# Mutations in a nanobody designed against a Vibrio nigripulchritudo antirestriction protein

Target, the antirestriction protein: MITSTIVPSERRINFLPSITKHYYEFENALCQLMAFFCPDYSGAYWEYIELNNGGKFAFPKGEKFELSNNHRSFELTPEAAGIVISLVALSSYSIATYEAGDHAESQKLGNIHAALFDYAVTHDEINSIYTLID

Starting nanobody, numbered sequentially: QVQLVESGGGLVQPGGSLRLSCAASRSSSLIGSMGWYRQAPGKERESVASHPKRGSPNYADSVKGRFTISRDNAKNTVYLQMNSLKPEDTAVYYCTTEELLGGRISWGQGTQVTVSS

In silico complex, binder last:
């Protein structure tokens, strides 16, 4: 069973660097992607989550967020919204680092992505998550 | 890479109108800004109009009030309605897209707009 842990405040500074050495750009990408998918997004405090299988993601605190791609819209819990945004960010940076020739970093991002996806398929909102990231 | 297909250019008299369109293909889900640049012979390429995925478009001062950019997100298509055309609008017009992450810009092949009496 994949279990999740909220990263406590004293360890938050290490969370994004543990995902990628490009962590400043990655943090900006989370915000940009959230605004891209969620028209009503105006900022939020982000929780950081570590999974016992090596997966990692972040989510904006709030009640519910309406996320859409060009074709479909879904009202999601903060955790589900965060899973969508984190999967897209991880995939995008895994591809970008591969194209830049940093195959070790690409593999690290890909492994985190795969572990997060394994968690996402067990989530109650998986149909919405899958549709938005497809 | 995003591929861009432009149409709608041509020859028109001063005061006339043309409508350009540009459809983006392949990487459609993460296209941020779409827009138009133009380049007249012997001049530098300049921005004409841009449209974010959501929100208000931006225009060059020289075209404000005459040109209107619009965007159909479902079709990943951007349009440029050009009214009250002047000879100085004569140029090759290039469709552009900017990827949301990383800001990579893709360019169309360009379409000629000629305004002459």
């Amino acid at each position: 069973m994949i279990t999740s842990t909220i990263v406590p405040s004293e360890r938050r500074i290490n969370f994004l660097p543990s995902i990628t050495k490009h962590y400043y750009e990655f943090e900006n990408a989370l915000c940009q992607l959230m605004a891209f998918f969620c028209p009503d997004y105006s900022g939020a405090y982000w929780e950081y989550i570590e999974l016992n299988n090596g997966g990692k993601f972040a989510f904006p605190k709030g009640e519910k967020f309406e996320l859409s791609n060009n074709h479909r819209s879904f009202e999601l819990t903060p955790e589900a919204a965060g899973i969508v945004i984190s999967l897209v960010a991880l995939s995008s940076y895994s591809i970008a680092t591969y194209e830049a020739g940093d195959h070790a970093e690409s593999q690290k991002l890909g492994n985190i992505h795969a572990a997060l996806f394994d968690y996402a398929v067990t989530h109650d909102e998986i149909n919405s998550i899958y549709t938005l990231i497809d | 890479q995003v591929q861009l297909v432009e149409s709608g250019g041509g020859l028109v008299q001063p005061g006339g109108s043309l409508r350009l369109s540009c459809a983006a293909s392949r990487s459609s889900s993460l296209i941020g800004s779409m827009g138009w640049y133009r380049q007249a012979p012997g001049k530098e390429r300049e921005s004409v109009a841009s449209h974010p995925k959501r929100g208000s478009p931006n225009y060059a001062d020289s075209v404000k009030g005459r040109f209107t950019i619009s965007r159909d997100n479902a079709k990943n298509t951007v349009y440029l309605q050009m009214n009250s055309l002047k000879p100085e609008d004569t140029a090759v017009y290039y469709c552009t897209t900017e990827e949301l992450l990383g800001g990579r810009i893709s360019w169309g092949q360009g379409t000629q707009v000629t305004v002459s009496s």

All structures and binding outcomes described here are computed, not measured.

## CDR2 at the target's Phe36 and Asn70

With K53Y/E99P, the binder is predicted to hold the target more loosely than its parent, the starting design. The parent's Lys53 rests on target Phe36 and hydrogen-bonds to Asn70, while its Glu99 has no steady partner. The variant cannot be placed reliably, so its contacts offer no explanation.

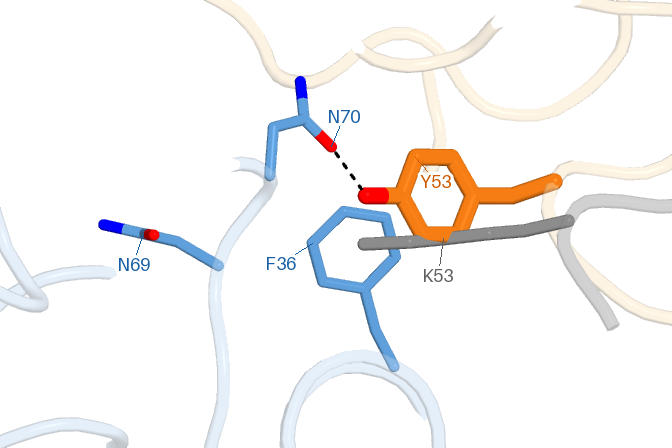
K53Y near target Phe36, Asn69 and Asn70, with the old side chain gray, the new one orange and target residues blue. Dashes in these pictures mark polar contacts in a single prediction; the discussion ignores those that don't recur across predictions.

The K53Y/R54K variant also seems, in the model, to bind less strongly than the parent, and its pose is uncertain. Binder Arg54 normally hydrogen-bonds to the backbone of target Phe36 and lies against Pro39. Lysine keeps the charge but may be a poor substitute for the broader guanidinium group.

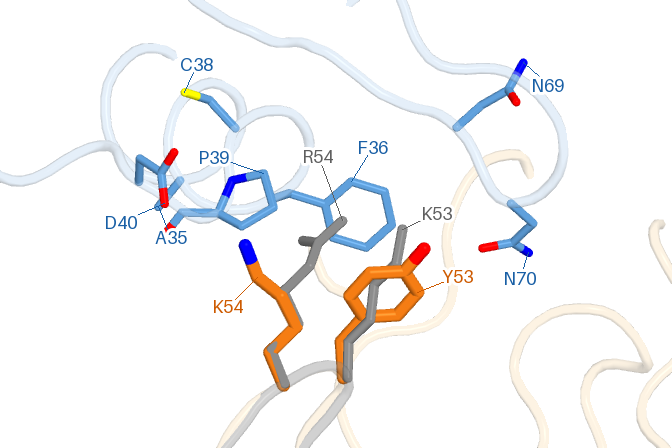
K53Y/R54K laid onto the parent's pose, near target Phe36, Pro39 and Asn70.

## The binder's loops around the Ala29–Phe37 helix

Under L30Y/L101I, predicted binding deteriorates. In the parent, Leu30 of CDR1 contacts target Phe36, and Leu101 of CDR3 covers Ala29, Gln32 and Leu33. A larger ring or an earlier branch point could disturb this packing, but no dependable pose emerges to show it.

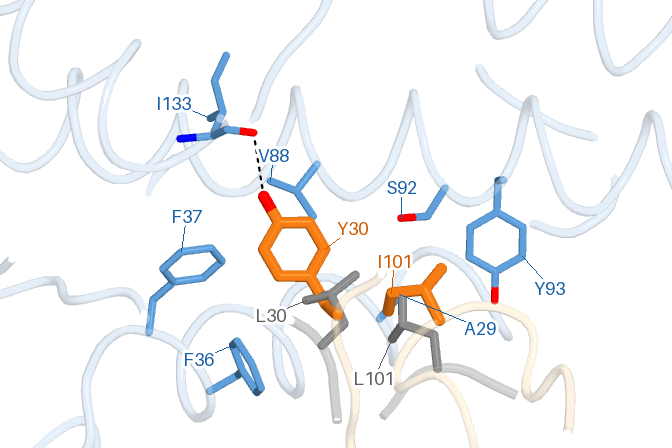
L30Y/L101I near target Ala29, Phe36, Phe37 and Tyr93.

Between I31Y/L101W and the parent, the predicted advantage goes to the parent. Binder Ile31 only grazes target Phe36, whereas Leu101 sits against the helix, where tryptophan may be too bulky. The variant's position remains unresolved.

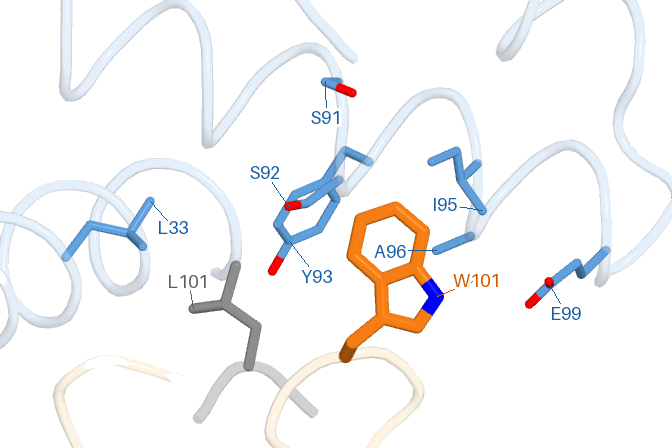
L101W laid onto the parent's pose, near target Leu33, Ser92, Tyr93 and Ala96.

When I31M/R54I is present, the binder's hold is expected to loosen. Methionine replaces a marginal contact in CDR1, and isoleucine cannot supply the hydrogen bond from Arg54 to the target's Phe36 backbone. That loss is a plausible cause, although no clear pose supports it.

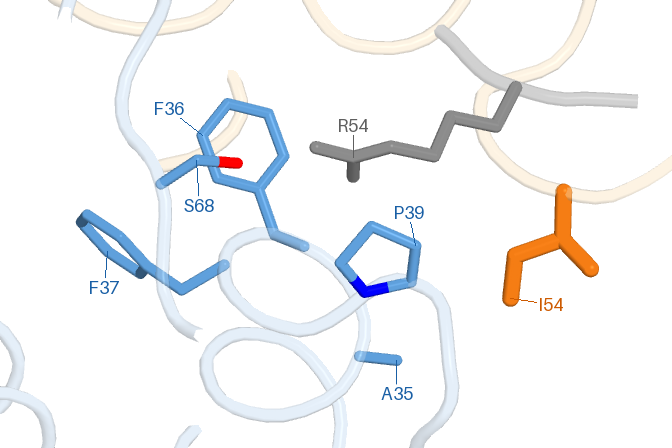
R54I laid onto the parent's pose, near target Ala35, Phe36 and Pro39.

For I31M/L101N, computed binding gets worse, again without a settled pose. Beside the same change at binder position 31, a polar amide replaces the leucine facing target Ala29 and Leu33, probably a poor match for those nonpolar side chains.

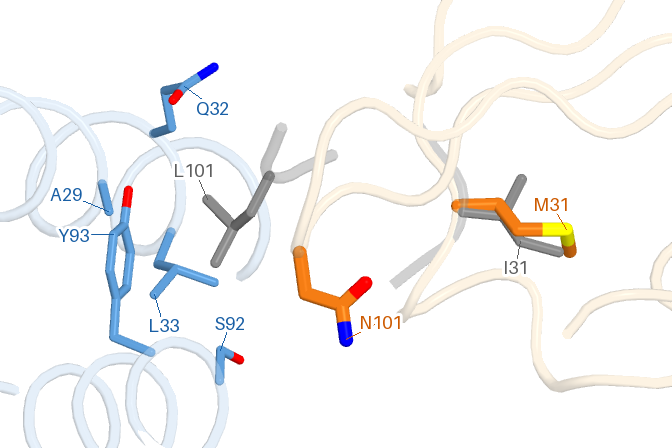
I31M/L101N laid onto the parent's pose, near target Ala29, Gln32 and Leu33.

After S28N/G32N, the binder is predicted to grip more tightly, and this design becomes the parent. Neither original CDR1 residue has a steady contact, nor does the new Asn28, and Asn32 merely brushes target Phe36. Binder Leu30, however, now reaches target Phe37, suggesting that the benefit comes indirectly from how the loop sits.

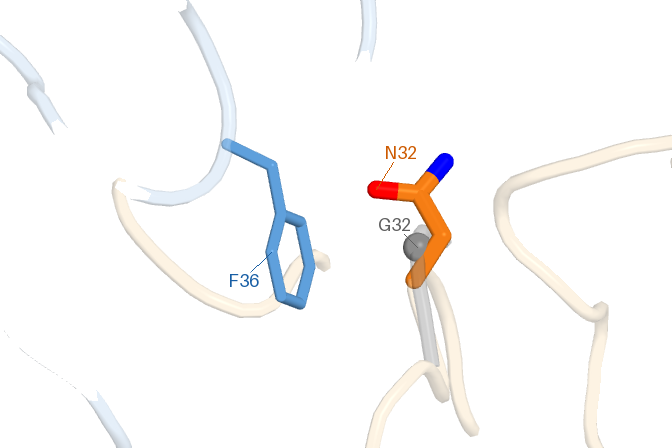
G32N beside target Phe36.

The R54Y/L100S variant appears to bind far less strongly than this parent in the model, which finds no reliable pose. The parent's Arg54 hydrogen-bonds to the backbone of target Ala35 and Phe36, and its Leu100 lies on Leu33 and Phe36. Tyrosine is unlikely to reproduce those bonds, and serine offers little nonpolar surface, so either could be responsible.

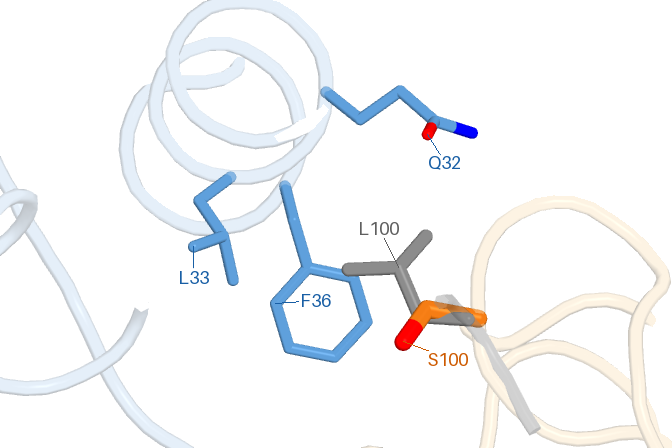
L100S laid onto the parent's pose, near target Gln32, Leu33 and Phe36.

## CDR3 and the Ser92–Glu99 helix

With L100V/G102F, predicted binding improves, and both mutations are carried forward. Binder Val100 keeps the contact with target Phe36 and exchanges Leu33 for Gln32. Where Gly102 had no steady contact, phenylalanine lies across target Ser92, Tyr93 and Ala96, and binder Arg54 also gains a hydrogen bond to target Ser68. The added helical surface is a likely source of the gain, though the two mutations are not tested apart.

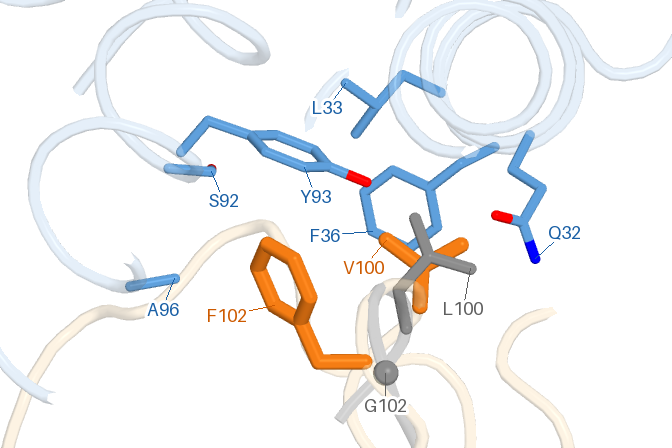
L100V/G102F near target Gln32, Phe36, Ser92, Tyr93 and Ala96.

Comparing V100P/R104L with the new parent, the prediction favors the parent by a wide margin. Binder Pro100 retains target Phe36 but loses Gln32, and Leu104 forfeits the salt bridge that Arg104 makes with target Glu99. Framework Asn73 also lets go of target Asn70, so the damage may extend beyond CDR3.

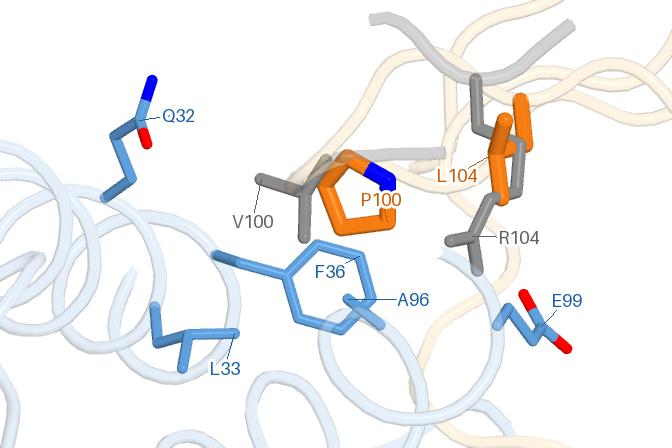
V100P/R104L near target Gln32, Phe36 and Glu99.

## CDR2 and the nonpolar contacts of CDR1 and CDR3

Given K53R/I105E, the binder's hold is expected to tighten, and this design takes over as parent. Lys53 by now only leans on target Phe36; arginine keeps that contact and adds hydrogen bonds to the Phe36 backbone and Asn70. Binder Val100 gains a backbone hydrogen bond to target Gln32, while Arg54 loses its bond to Ser68 and Asn73 its packing against Asn70. Binder position 105 has no steady contact before or after, making Arg53 the likelier contributor.

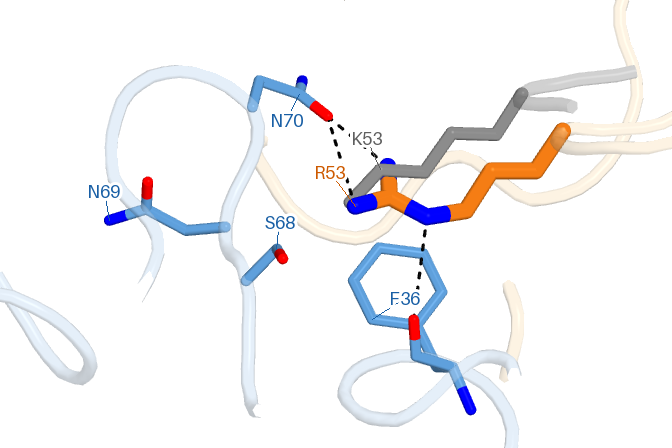
K53R near target Phe36, Ser68, Asn69 and Asn70.

For R53F/F102G, computed binding gets much worse. Binder Phe53 touches target Phe36 and Asn70 but makes neither of arginine's hydrogen bonds. Gly102 abandons the target's Ser92–Ala96 patch and scarcely reaches Gln32, which also loses its bond to binder Val100 and its contact with Leu101. The returning bond from Arg54 to target Ser68 apparently cannot compensate.

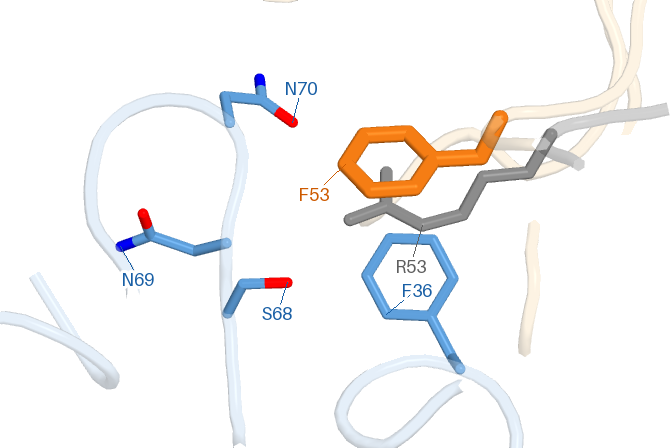
R53F near target Phe36, Ser68, Asn69 and Asn70.

After L30D/L101R, the binder is predicted to hold on far more loosely than the parent and has no trustworthy pose. The parent's Leu30 covers target Leu33, Phe36 and Phe37, and its Leu101 covers Ala29, Gln32 and Leu33. Burying charges against these largely nonpolar surfaces is probably costly.

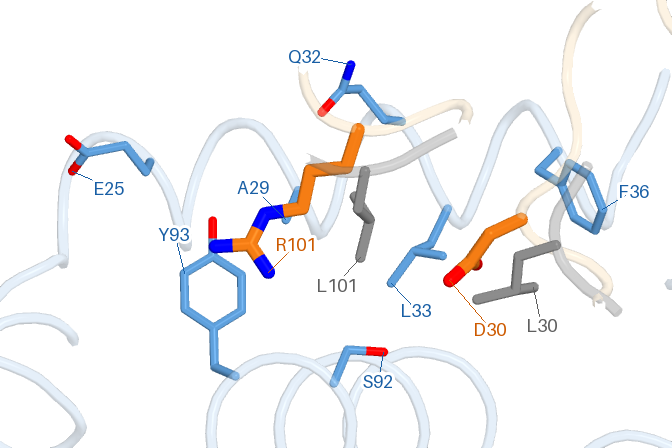
L30D/L101R laid onto the parent's pose, near target Ala29, Gln32, Leu33 and Phe36.

The L30F/R53A variant seems, by prediction, to bind far less strongly. Binder Phe30 keeps target Phe36 and Phe37 and trades Leu33 for Val88, while Ala53 still touches Phe36 but loses both hydrogen bonds. In the framework, the backbone bond from Asn73 to target Asn70 gives way to one from Ala74 to target His71. The missing arginine could explain the decline, leaving the effect of Phe30 open.

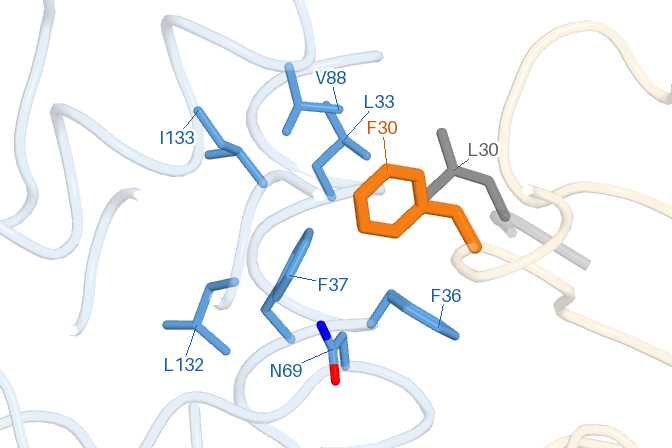
L30F near target Leu33, Phe36, Phe37 and Val88.

With L101I/F102G, modelled binding deteriorates sharply. Binder Ile101 keeps target Ala29 and Leu33 but swaps Gln32 for Tyr93, and Gly102 exchanges the ring's packing for a backbone hydrogen bond to Gln32. Binder Val100 picks up target Leu33 but loses its own bond to Gln32, and both the Arg104 salt bridge and the Arg53 bond to the target's Phe36 backbone disappear. These changes suggest that the shape of CDR3 supports contacts well beyond the mutated sites.

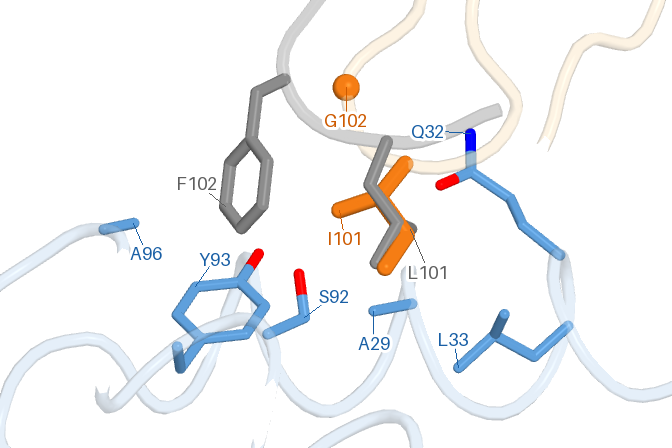
L101I/F102G near target Ala29, Gln32, Leu33, Tyr93 and Ala96.

Between R53G/F102R and the parent, the predicted advantage lies heavily with the parent. Binder Gly53 makes no steady contact, and Arg102 only skims target Gln32, Tyr93 and Ala96, suggesting that a long charged chain cannot stand in for the ring. Binder Val100 leaves target Gln32, and Asn76 loses its hydrogen bond to target Asn70, although Asn73 regains packing there.

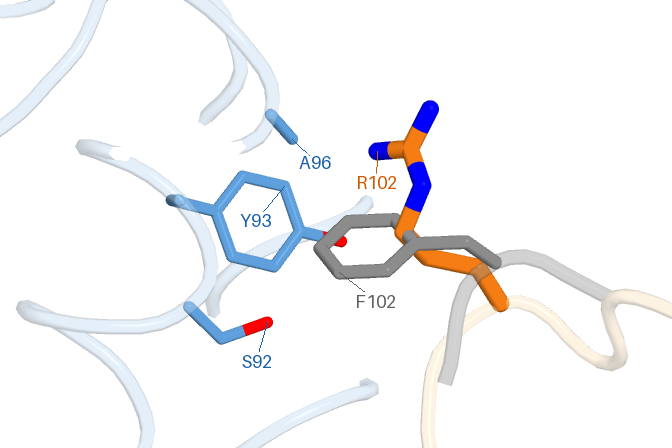
F102R near target Ser92, Tyr93 and Ala96.

When R53Y/L101I is present, the binder's hold is expected to loosen. Binder Tyr53 contacts target Phe36 and Asn70 and hydrogen-bonds to Asn70, including its backbone, but lacks arginine's bond to the Phe36 backbone. Ile101 again shifts from target Gln32 to Tyr93, and the hydrogen bonds from binder Asn76 and Val100 are lost. Extra bonding to Asn70 seems insufficient to offset these losses.

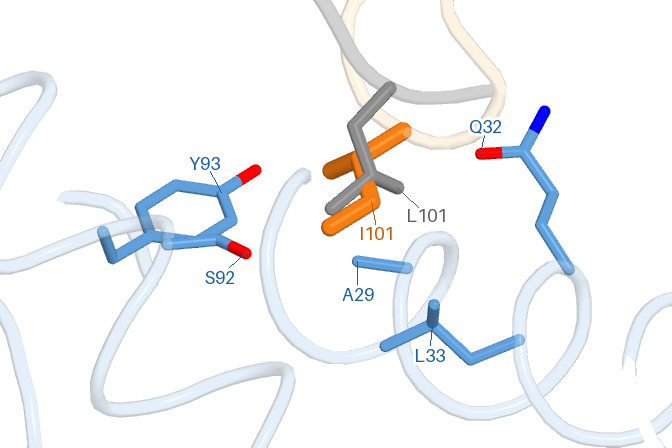
L101I near target Ala29, Gln32, Leu33 and Tyr93.

## The interface as a whole

The best design carries S28N/G32N/K53R/L100V/G102F/I105E. It is predicted to bind far better than the starting nanobody, with moderate confidence in the modelled interface.

Final sequence: QVQLVESGGGLVQPGGSLRLSCAASRSNSLINSMGWYRQAPGKERESVASHPRRGSPNYADSVKGRFTISRDNAKNTVYLQMNSLKPEDTAVYYCTTEEVLFGRESWGQGTQVTVSS

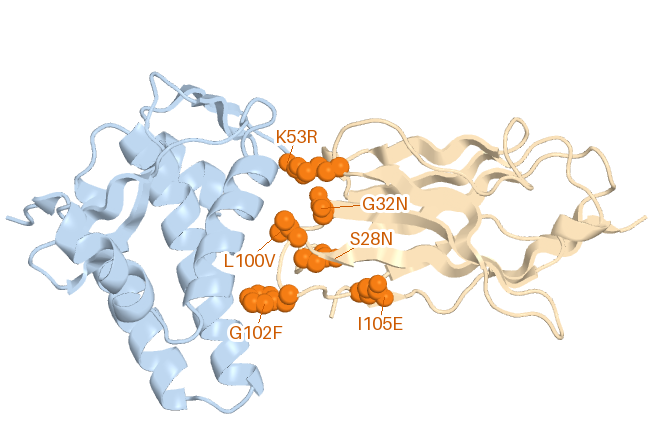
The final complex, with the target pale blue, the binder pale orange and side chains that differ from the start as orange spheres.

Because mutations come in pairs, preferences at single positions are inferences. The predictions favor nonpolar cover for the target helix around Phe36: binder Leu30 on Leu33, Phe36 and Phe37, Val100 on Gln32 and Phe36, and Leu101 on Ala29, Gln32 and Leu33. On the other helix, they favor an aromatic ring at binder position 102 over target Ser92, Tyr93 and Ala96, and a positive charge at 104 opposite target Glu99.

At the polar edge, they favor arginines at binder positions 53 and 54, both hydrogen-bonding to the target's Phe36 backbone, with Arg54 also resting on Pro39. Target Asn70 is held by Arg53, the backbone of framework Asn73, and Asn76.

The predictions disfavor designs that put charged or small polar side chains in place of the nonpolar contacts, reshape Leu101, put proline at 100, remove the Phe102 ring or replace any of the three interface arginines.